# Substitutions in a nanobody against a cyanobacterial glutaminase

The target was glutaminase (glsA) from Synechocystis sp., an enzyme that hydrolyses glutamine to glutamate. The site consisted mainly of a helix near its N-terminus and the loop that follows.

Target sequence: MGIGVNSDPKVVHHQSIPKPNAMAIANYRAITTKQWQTWVEAARLQALNGKLPQYIPQLSLVDPGNFALDIGDQNGIIYEAGDTDLTFSLMSVVKPFLWLYILHHRGWQWAEQKVGDRPSHLPFNSVEQLEQDGGYPRNTMVNSGAICLAGHIPGATIEQRCENFLTWLNHTAQCQLWLDQELLASVHSLPNPRNLAIAHLLAAKGYVEDATLALETYNQLCCLSGCLKDLFKLGLMLQCPQPPLQPDTTARVKATMAKAGLYEMSEAFFRRTGFICKSGVSGLILACLPAPSPTIFACYSPPLNEEGNPVAPLALLEFLAEFTSRN

Starting nanobody: EVQLVESGGGLVQPGGSLRLSCAASGFTFSSKGMAWYRQAPGKGRELVAGIYEGGSTNYADSVKGRFTISRDNAKNTLYLQMNSLRPEDTAVYYCATTTYEYPSGETWTNYWGQGTLVTVSS

Predicted complex (target, then binder):
């Protein structure tokens, strides 16, 4: 029942963006339905040892057995499983698209004055990392970077800022995302002193003009919600950008995801697999898989490991990585 | 060595009840999620109910409201209470879990019991 792992030699770990391995032999359409079903069963069994996040009440109450998977490319779905009508919040999966928004509208030269492109040495919500760096956020996949960028979305009010971003994202990716007001209320129901301290430090150091506007805009962006189809289309936009999006812009977003998209495991996972991922605490992984045809993996499964990455989506990516290394 | 041993299957009339047990050994039971699966003749194996680390549960739609998963950590035993049984519940029922194999540390291994047969027939 288990999937055996054949260990290959380690890839060099010190390059910032290594080339993907063996792309010409990764044919995800050659995977049989029976093989997919076996992997999904195994991955969902592993999720039994995951936990729901407790710090956001609405997320702690979801059915831990919820599951939805799409893998495909611009030519369509290769494999689909679970209940694709389930809805979920993006949470941290919104961060790559906030980065994309800022790069698209303000450009790299402006953006690099506000946020870095280096991994964090401390947790994703660390005030201490931000203090050590003089208020300059390490990257856009940690809370300090995302709050900073949220403070630069144009709009007279928090709601206009969120609507400007949401409208742009829905139009550009052809999604139907919405702001989940019940989830937002749940986010507001608990104190978040780390994010508050981050927002104040950013304002004190001049990286945002208004701490409250930055933080609350960020909170609303994290509560943008959709279904698996929306998540897949977000991945398709990163892999197959259409005008007016420039390929260089989406390439920068993917480079940041490779460094920081899976918390502490990000760089090691990317170097081993070539998979570029972003996880979210609602149970999401969105991944860009290298192949002759650029491939999107979109998966929802609520139980999380100790690092905050969803267990079943990671297990499926490990099975896929083993498949590609053998072929 | 992880072992899972199911018991409590048998023949029951429609509308009846059964309680399945799964005796577990070879791992720290209280910290691990566990599940019941079933396989009807000629069909694929399907999830019936799961109990996750931290105590959350889920159920297949076909059994919600009729089946209850529970555990007794003092006895290292997983239970499935099956009420209002129907002929379509006829299957071999399996207990399942997953754990790391030491010293590998990077590999989850899935474990299955041998199964217990439940037959619902008049």
């Amino acid at each position: 029942m288990g999937i055996g792992v054949n260990s290959d030699p380690k890839v060099v770990h010190h390059q910032s963006i290594p080339k993907p391995n063996a792309m010409a032999i990764a044919n995800y359409r050659a995977i049989t339905t029976k093989q997919w079903q076996t992997w999904v069963e195994a991955a969902r069994l592993q999720a039994l040892n995951g936990k729901l996040p407790q710090y956001i009440p609405q997320l702690s109450l979801v059915d831990p057995g919820n599951f939805a998977l799409d893998i495909g490319d611009q030519n369509g779905i290769i494999y689909e499983a679970g209940d694709t009508d389930l809805t979920f919040s993006l949470m941290s999966v919104v961060k790559p698209f906030l980065w994309l928004y800022i790069l698209h509208h303000r450009g790299w030269q402006w953006a690099e004055q506000k946020v870095g492109d280096r991994p964090s040495h401390l947790p994703f919500n660390s005030v201490e990392q931000l203090e050590q760096d003089g208020g300059y956020p390490r990257n856009t996949m940690v809370n300090s970077g995302a709050i900073c960028l949220a403070g630069h979305i144009p709009g007279a009010t928090i709601e206009q800022r969120c609507e400007n971003f949401l409208t742009w994202l829905n139009h550009t990716a052809q999604c139907q995302l919405w702001l989940d007001q019940e989830l937002l209320a749940s986010v507001h129901s608990l104190p978040n002193p780390r994010n508050l301290a981050i927002a104040h430090l950013l304002a004190a150091k001049g990286y945002v003009e208004d701490a409250t506007l930055a933080l609350e805009t960020y909170n609303q962006l994290c509560c943008l919600s959709g279904c698996l189809k929306d998540l897949f289309k977000l991945g398709l936009m990163l892999q197959c950008p259409q005008p007016p999006l420039q390929p260089d812009t989406t390439a920068r977003v993917k480079a940041t995801m490779a460094k920081a998209g899976l918390y502490e495991m990000s760089e090691a996972f990317f170097r081993r697999t070539g998979f570029i991922c972003k996880s979210g605490v609602s149970g999401l992984i969105l991944a860009c898989l290298p192949a002759p045809s650029p491939t999107i993996f979109a998966c929802y499964s609520p139980p999380l490991n100790e690092e905050g990455n969803p267990v079943a989506p990671l297990a499926l990516l490990e099975f896929l990585a083993e498949f590609t290394s053998r072929n | 060595e992880v072992q899972l041993v199911e018991s409590g299957g048998g023949l029951v009339q429609p509308g009846g009840s059964l309680r399945l047990s799964c005796a577990a050994s070879g791992f720290t039971f209280s910290s691990k999620g566990m599940a019941w699966y079933r396989q009807a003749p000629g069909k694929g194996r399907e999830l019936v109910a799961g109990i996750y680390e931290g105590g959350s549960t889920n159920y297949a739609d076909s059994v919600k409201g009729r089946f209850t998963i529970s555990r007794d950590n003092a006895k290292n035993t997983l239970y499935l209470q099956m009420n209002s049984l129907r002929p379509e519940d006829t299957a071999v029922y399996y207990c399942a879990t997953t754990t790391y194999e030491y010293p590998s540390g990077e590999t989850w291994t899935n474990y299955w019991g041998q199964g217990t047969l439940v037959t619902v027939s008049s």

Residues are numbered sequentially along each chain, not by an antibody scheme. The target's helix presented E41 to N49, with K51, D63 to G65 and P303 in neighbouring loops. All structures and outcomes here were predicted by computer, not measured, and real binding may differ.

## Y52L and W108Q

The starting nanobody served as the first working design. Its Y52, in CDR2, lay against target A47, L48, P64 and P303, while W108, in CDR3, covered target Q46 and N49. With leucine and glutamine in their places, predicted binding was far weaker, and the mutant was set aside. It had no reliable pose, plausibly because two broad aromatic surfaces were lost at once.

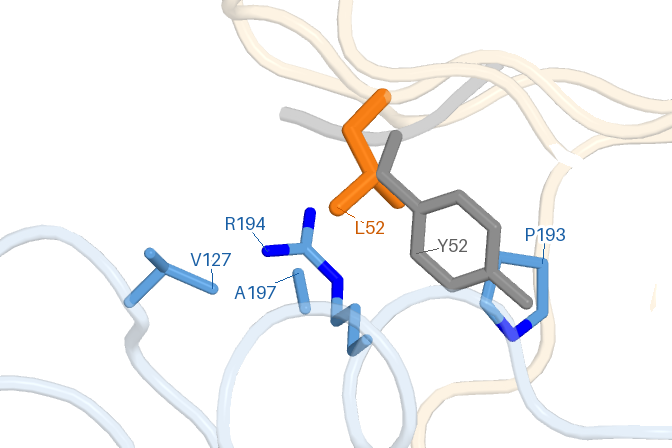
Y52L near target V127, P193, R194 and A197, with the old binder overlaid on the new pose (old side chain gray, new orange, target residues blue). These views use one predicted model apiece and draw its polar contacts as dashes; the text goes by what most predictions agree on, which may be fewer bonds.

## E53W

In CDR2, E53 made a backbone-to-backbone hydrogen bond with target L48 and touched target N49 and K51. Computed binding went down with tryptophan here, so glutamate stayed. Tryptophan preserved those contacts, and the binder gained others with target E41 and Q46, leaving the decline unexplained.

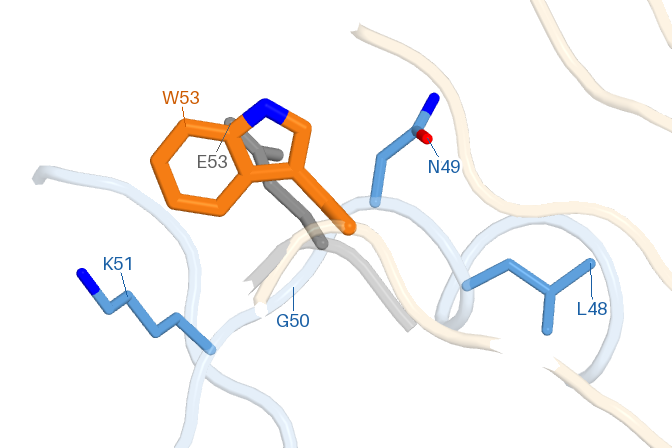
E53W beside target L48, N49, G50 and K51.

## K32Y and N58Y

Tyrosines replaced K32 in CDR1, which grazed target N49, and N58 in CDR2, which rested on target G65. The pair was predicted to be very harmful and was dropped. The mutant could not be placed with confidence. A ring at position 58 may have crowded the target's loop, although neither substitution was tested alone.

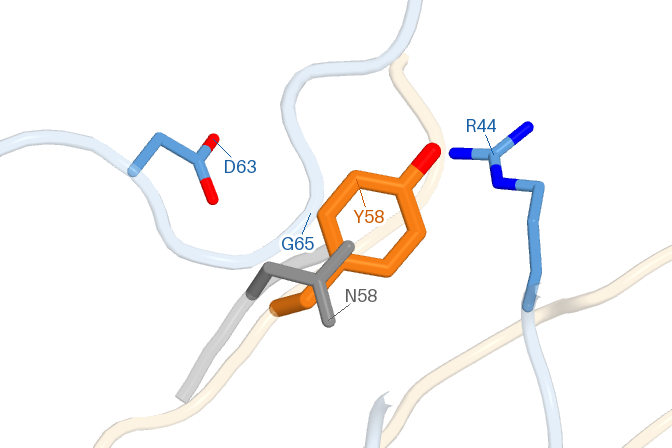
N58Y with target R44, D63 and G65.

## K32Y and T98S

Here K32Y, beside target N49, was paired with a substitution at T98 in CDR3, which touched target L45 and Q46 and made a backbone hydrogen bond to N49. Predicted binding was stronger, and this mutant became the working design. Binder Y32 now packed against target N49, while S98 retained the threonine's contacts. The added ring, the smaller side chain or both may have helped. That tyrosine was accepted here also pointed to N58Y as the previous mutant's likelier problem.

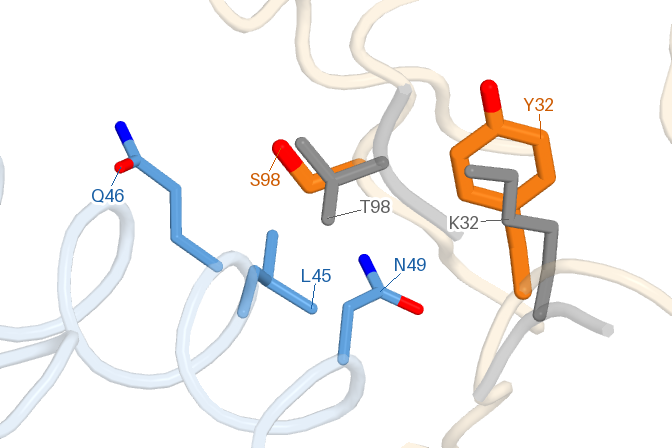
T98S and K32Y with target L45, Q46 and N49.

## E53L and N110K

Leucine replaced binder E53, next to target L48, N49 and K51, and lysine replaced N110 in CDR3, which lay on target A42 and L45. Computed binding hardly moved, and neither substitution was kept. Both new residues held the old contacts. Elsewhere, binder S56 reached target P64, but losses included the salt bridge from binder R45 to target E41, so opposing effects may have cancelled.

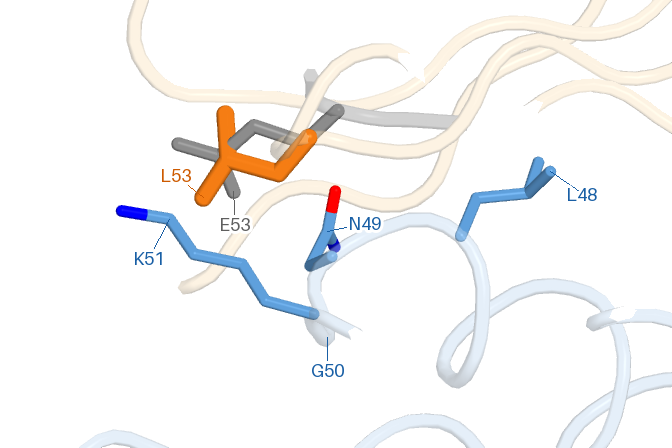
E53L beside target L48, N49, G50 and K51.

## Y32K and Y52S

This mutant exchanged two binder tyrosines: Y32, on target N49, and Y52, among target A47, L48, P64 and P303. Computed binding went down sharply, and both tyrosines were retained. No dependable pose emerged. Since the starting nanobody had docked with K32, the likelier cause was serine's inability to cover the nonpolar patch under Y52.

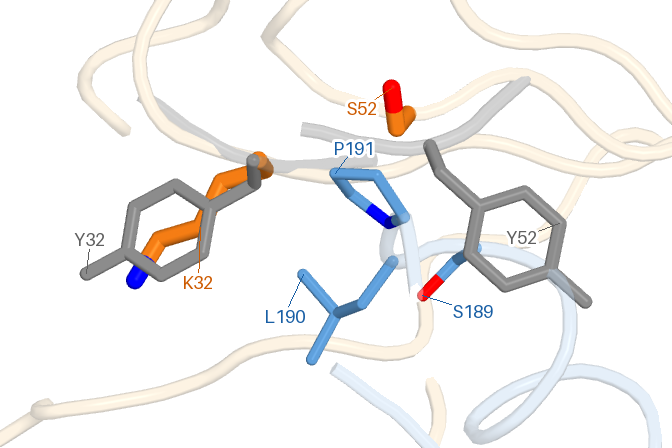
Y52S and Y32K near target S189, L190 and P191, with the old binder overlaid on the new pose.

## Y32L and S98M

Binder Y32, against target N49, became leucine, and S98, against target L45, Q46 and N49, became methionine. Together they were expected to hurt badly, so the working design stood. The mutant's placement was uncertain. Methionine may have been too long for a position so near the helix, and losing the ring may have added to the cost.

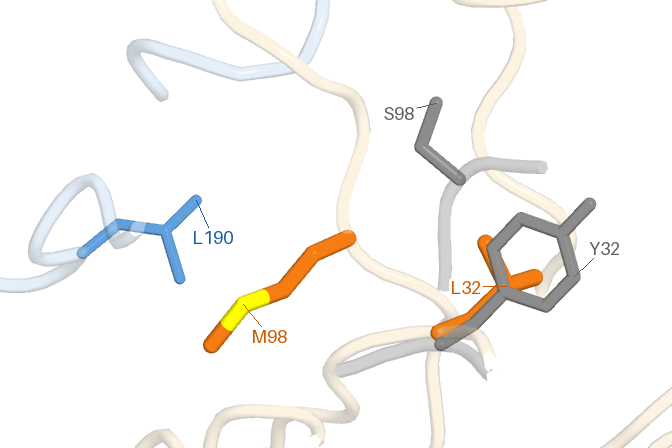
S98M and Y32L near target L190, with the old binder overlaid on the new pose.

## T57I and N110E

T57 in CDR2 only brushed target P64, whereas binder N110 sat on target A42 and L45. With isoleucine and glutamate there, computed binding went up, and both entered the working design. Binder I57 remained marginal to the interface, while E110 kept the packing and added a hydrogen bond to target Q46. A carboxylate is a good acceptor for a glutamine amide, making this a plausible source of the gain, though I57 may have contributed.

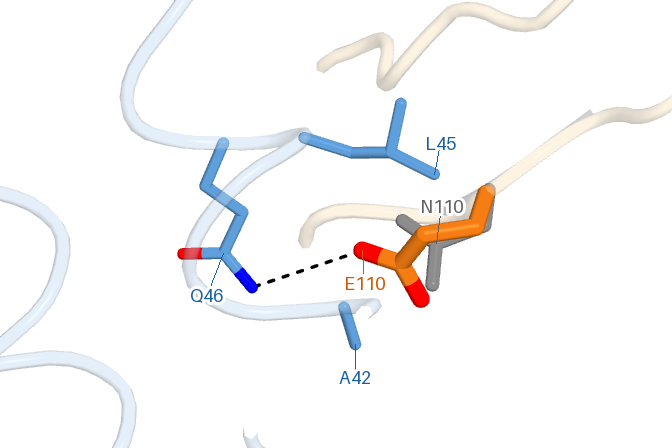
N110E with target A42, L45 and Q46.

## W108V and E110W

Within CDR3, valine replaced W108, which covered target Q46 and N49, and tryptophan replaced E110, which contacted target A42, L45 and Q46. Predicted binding was much weaker, and the mutant was discarded. Valine no longer reached target N49, and the new tryptophan touched target F319 but lacked the bond to Q46. Binder Y52 also lost a hydrogen bond to the backbone of target P64, and binder W112 left target E41. Bulk at one position apparently could not replace bulk at the other.

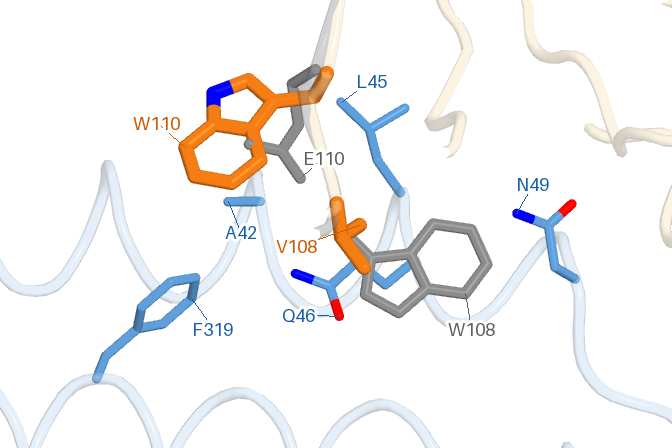
E110W and W108V with target A42, L45, Q46, N49 and F319.

## G33W

G33 in CDR1 made a backbone hydrogen bond to target N49. Substituting tryptophan was predicted to be severely harmful, and glycine remained. The nanobody adopted a different pose, with W33 bonding to the backbone of target H104 and H105. Glycine, lacking a side chain, permits a close approach, and the original site probably had no room for an indole ring.

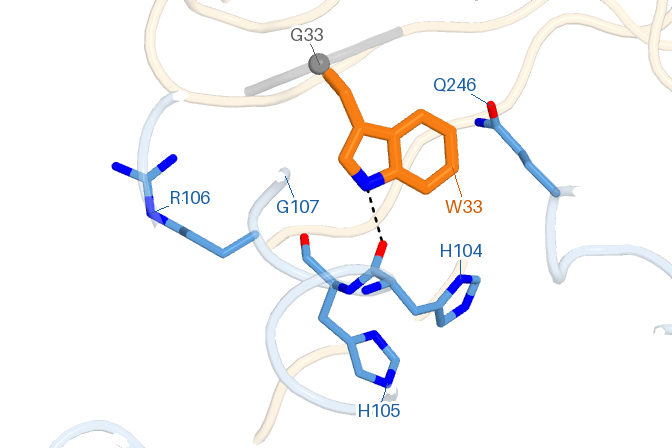
G33W near target H104, H105, R106, G107 and Q246, with the old binder overlaid on the new pose.

## E53M

Methionine replaced binder E53, then bonded to the backbone of target L48 and touching N49. The substitution was predicted to be harmless but offered no advantage, and was not adopted. Both contacts persisted, as might be expected where the main chain supplies the hydrogen bond. Binder Y52 lost its bond to target P64, and binder E110 came near the like-charged target E41, without evident net cost.

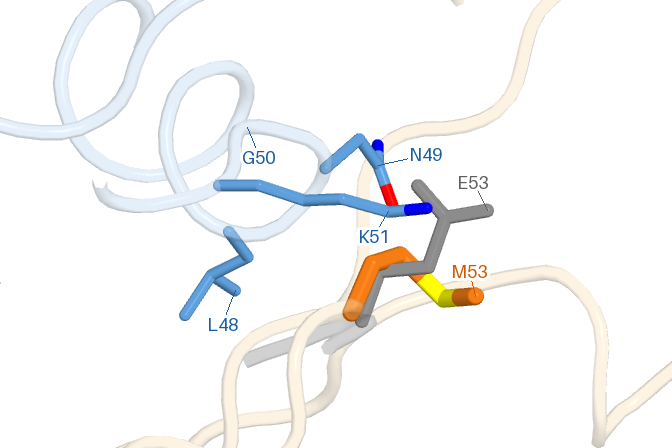
E53M beside target L48, N49, G50 and K51.

## N58S and E106R

Binder N58 lay against target P64 and G65, while E106 in CDR3 had no consistent partner. Changing them to serine and arginine made predicted binding stronger, and the working design took both. Binder S58 still touched target P64 and formed hydrogen bonds to target D63 and the backbone of G65, although binder Y52 lost its bond to P64. The short hydroxyl side chain probably suited this loop. Binder R106 found no steady contact, but a longer-range charge effect could not be excluded.

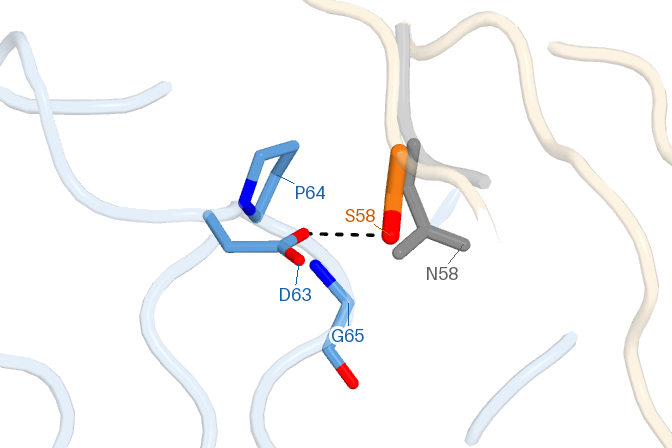
N58S with target D63, P64 and G65.

## E53W in the updated working design

Binder E53, still contacting target L48, N49 and K51, was again changed to tryptophan. Predicted binding was about the same, so glutamate was kept. The local contacts survived, and binder Y100, Y102 and R106 reached the target's N-terminal M1 and G2. These additions may have offset the penalty seen earlier, though contacts with a chain end deserve caution.

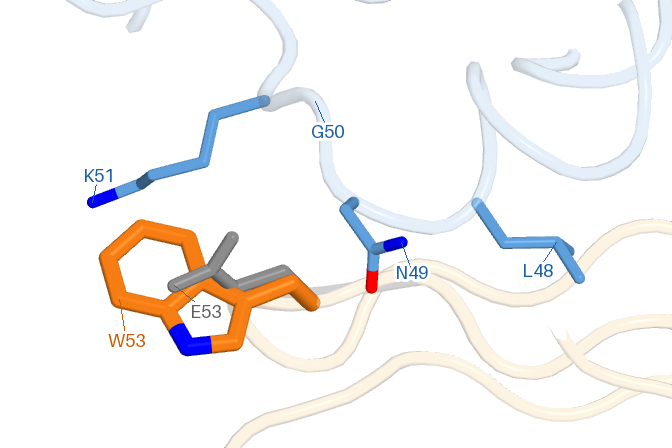
E53W beside target L48, N49, G50 and K51, with the old binder overlaid on the new pose.

## S98I and E110V

Branched hydrophobic residues replaced binder S98, on target L45, Q46 and N49, and binder E110, on target A42, L45 and Q46. Computed binding went down steeply, and the pair was rejected. Isoleucine kept the serine's contacts, but valine held only target L45. Binder Y32 and W108 both lost target N49, with W108 gaining A42 and F319, and binder A96 left target L45. Extra bulk at 98, the missing hydrogen bond at 110, or both may have unsettled the fit on the helix.

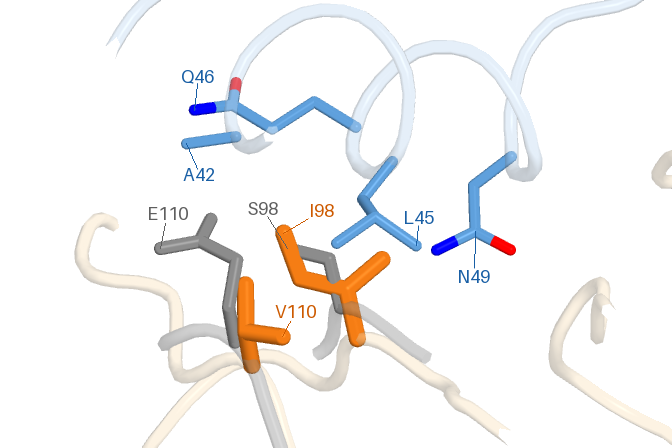
S98I and E110V with target A42, L45, Q46 and N49.

## K32Y, T57I, N58S, T98S, E106R and N110E combined

The best of the series was the working design carrying these six substitutions. Its predicted binding was far stronger than the starting nanobody's, and its interface was modelled with confidence.

Final nanobody: EVQLVESGGGLVQPGGSLRLSCAASGFTFSSYGMAWYRQAPGKGRELVAGIYEGGSISYADSVKGRFTISRDNAKNTLYLQMNSLRPEDTAVYYCATSTYEYPSGRTWTEYWGQGTLVTVSS

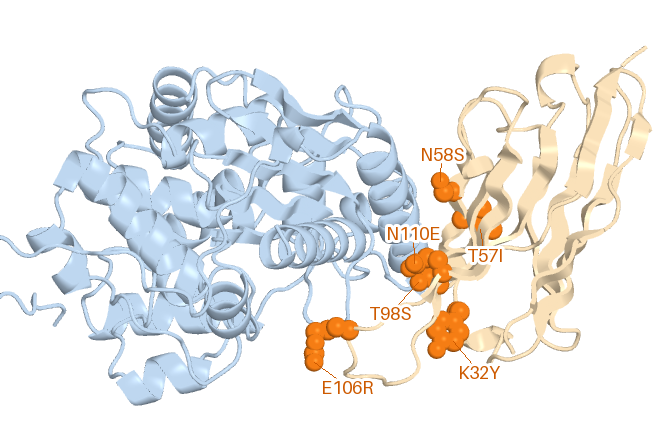
The final complex, with the target pale blue, the binder pale orange and side chains that differ from the start as orange spheres.

## What the predictions favored

Along the target's helix, the predictions favored small binder residues at close range and aromatic ones around them. Binder G33 and S98 made backbone hydrogen bonds to target N49, with Y32 and W108 packed against it. Target L45 was surrounded by binder Y37, A96, S98, E110 and W112, and E110 also bonded to target Q46.

Toward the loops, they favored tyrosine at binder position 52, spanning target A47, L48, P64 and P303, and a small hydrogen-bonding residue at 58. Position 53 seemed to act mainly through its backbone, and no replacement improved on glutamate. Salt bridges from binder R45 to target E41 and binder K64 to target D63 completed the interface, though neither residue was varied.

The clearest feature to avoid was bulk at binder position 33. On the less direct evidence of paired substitutions, the predictions also disfavored removing the rings at 52 and 108, placing large side chains at 58 or 98, and making 110 hydrophobic.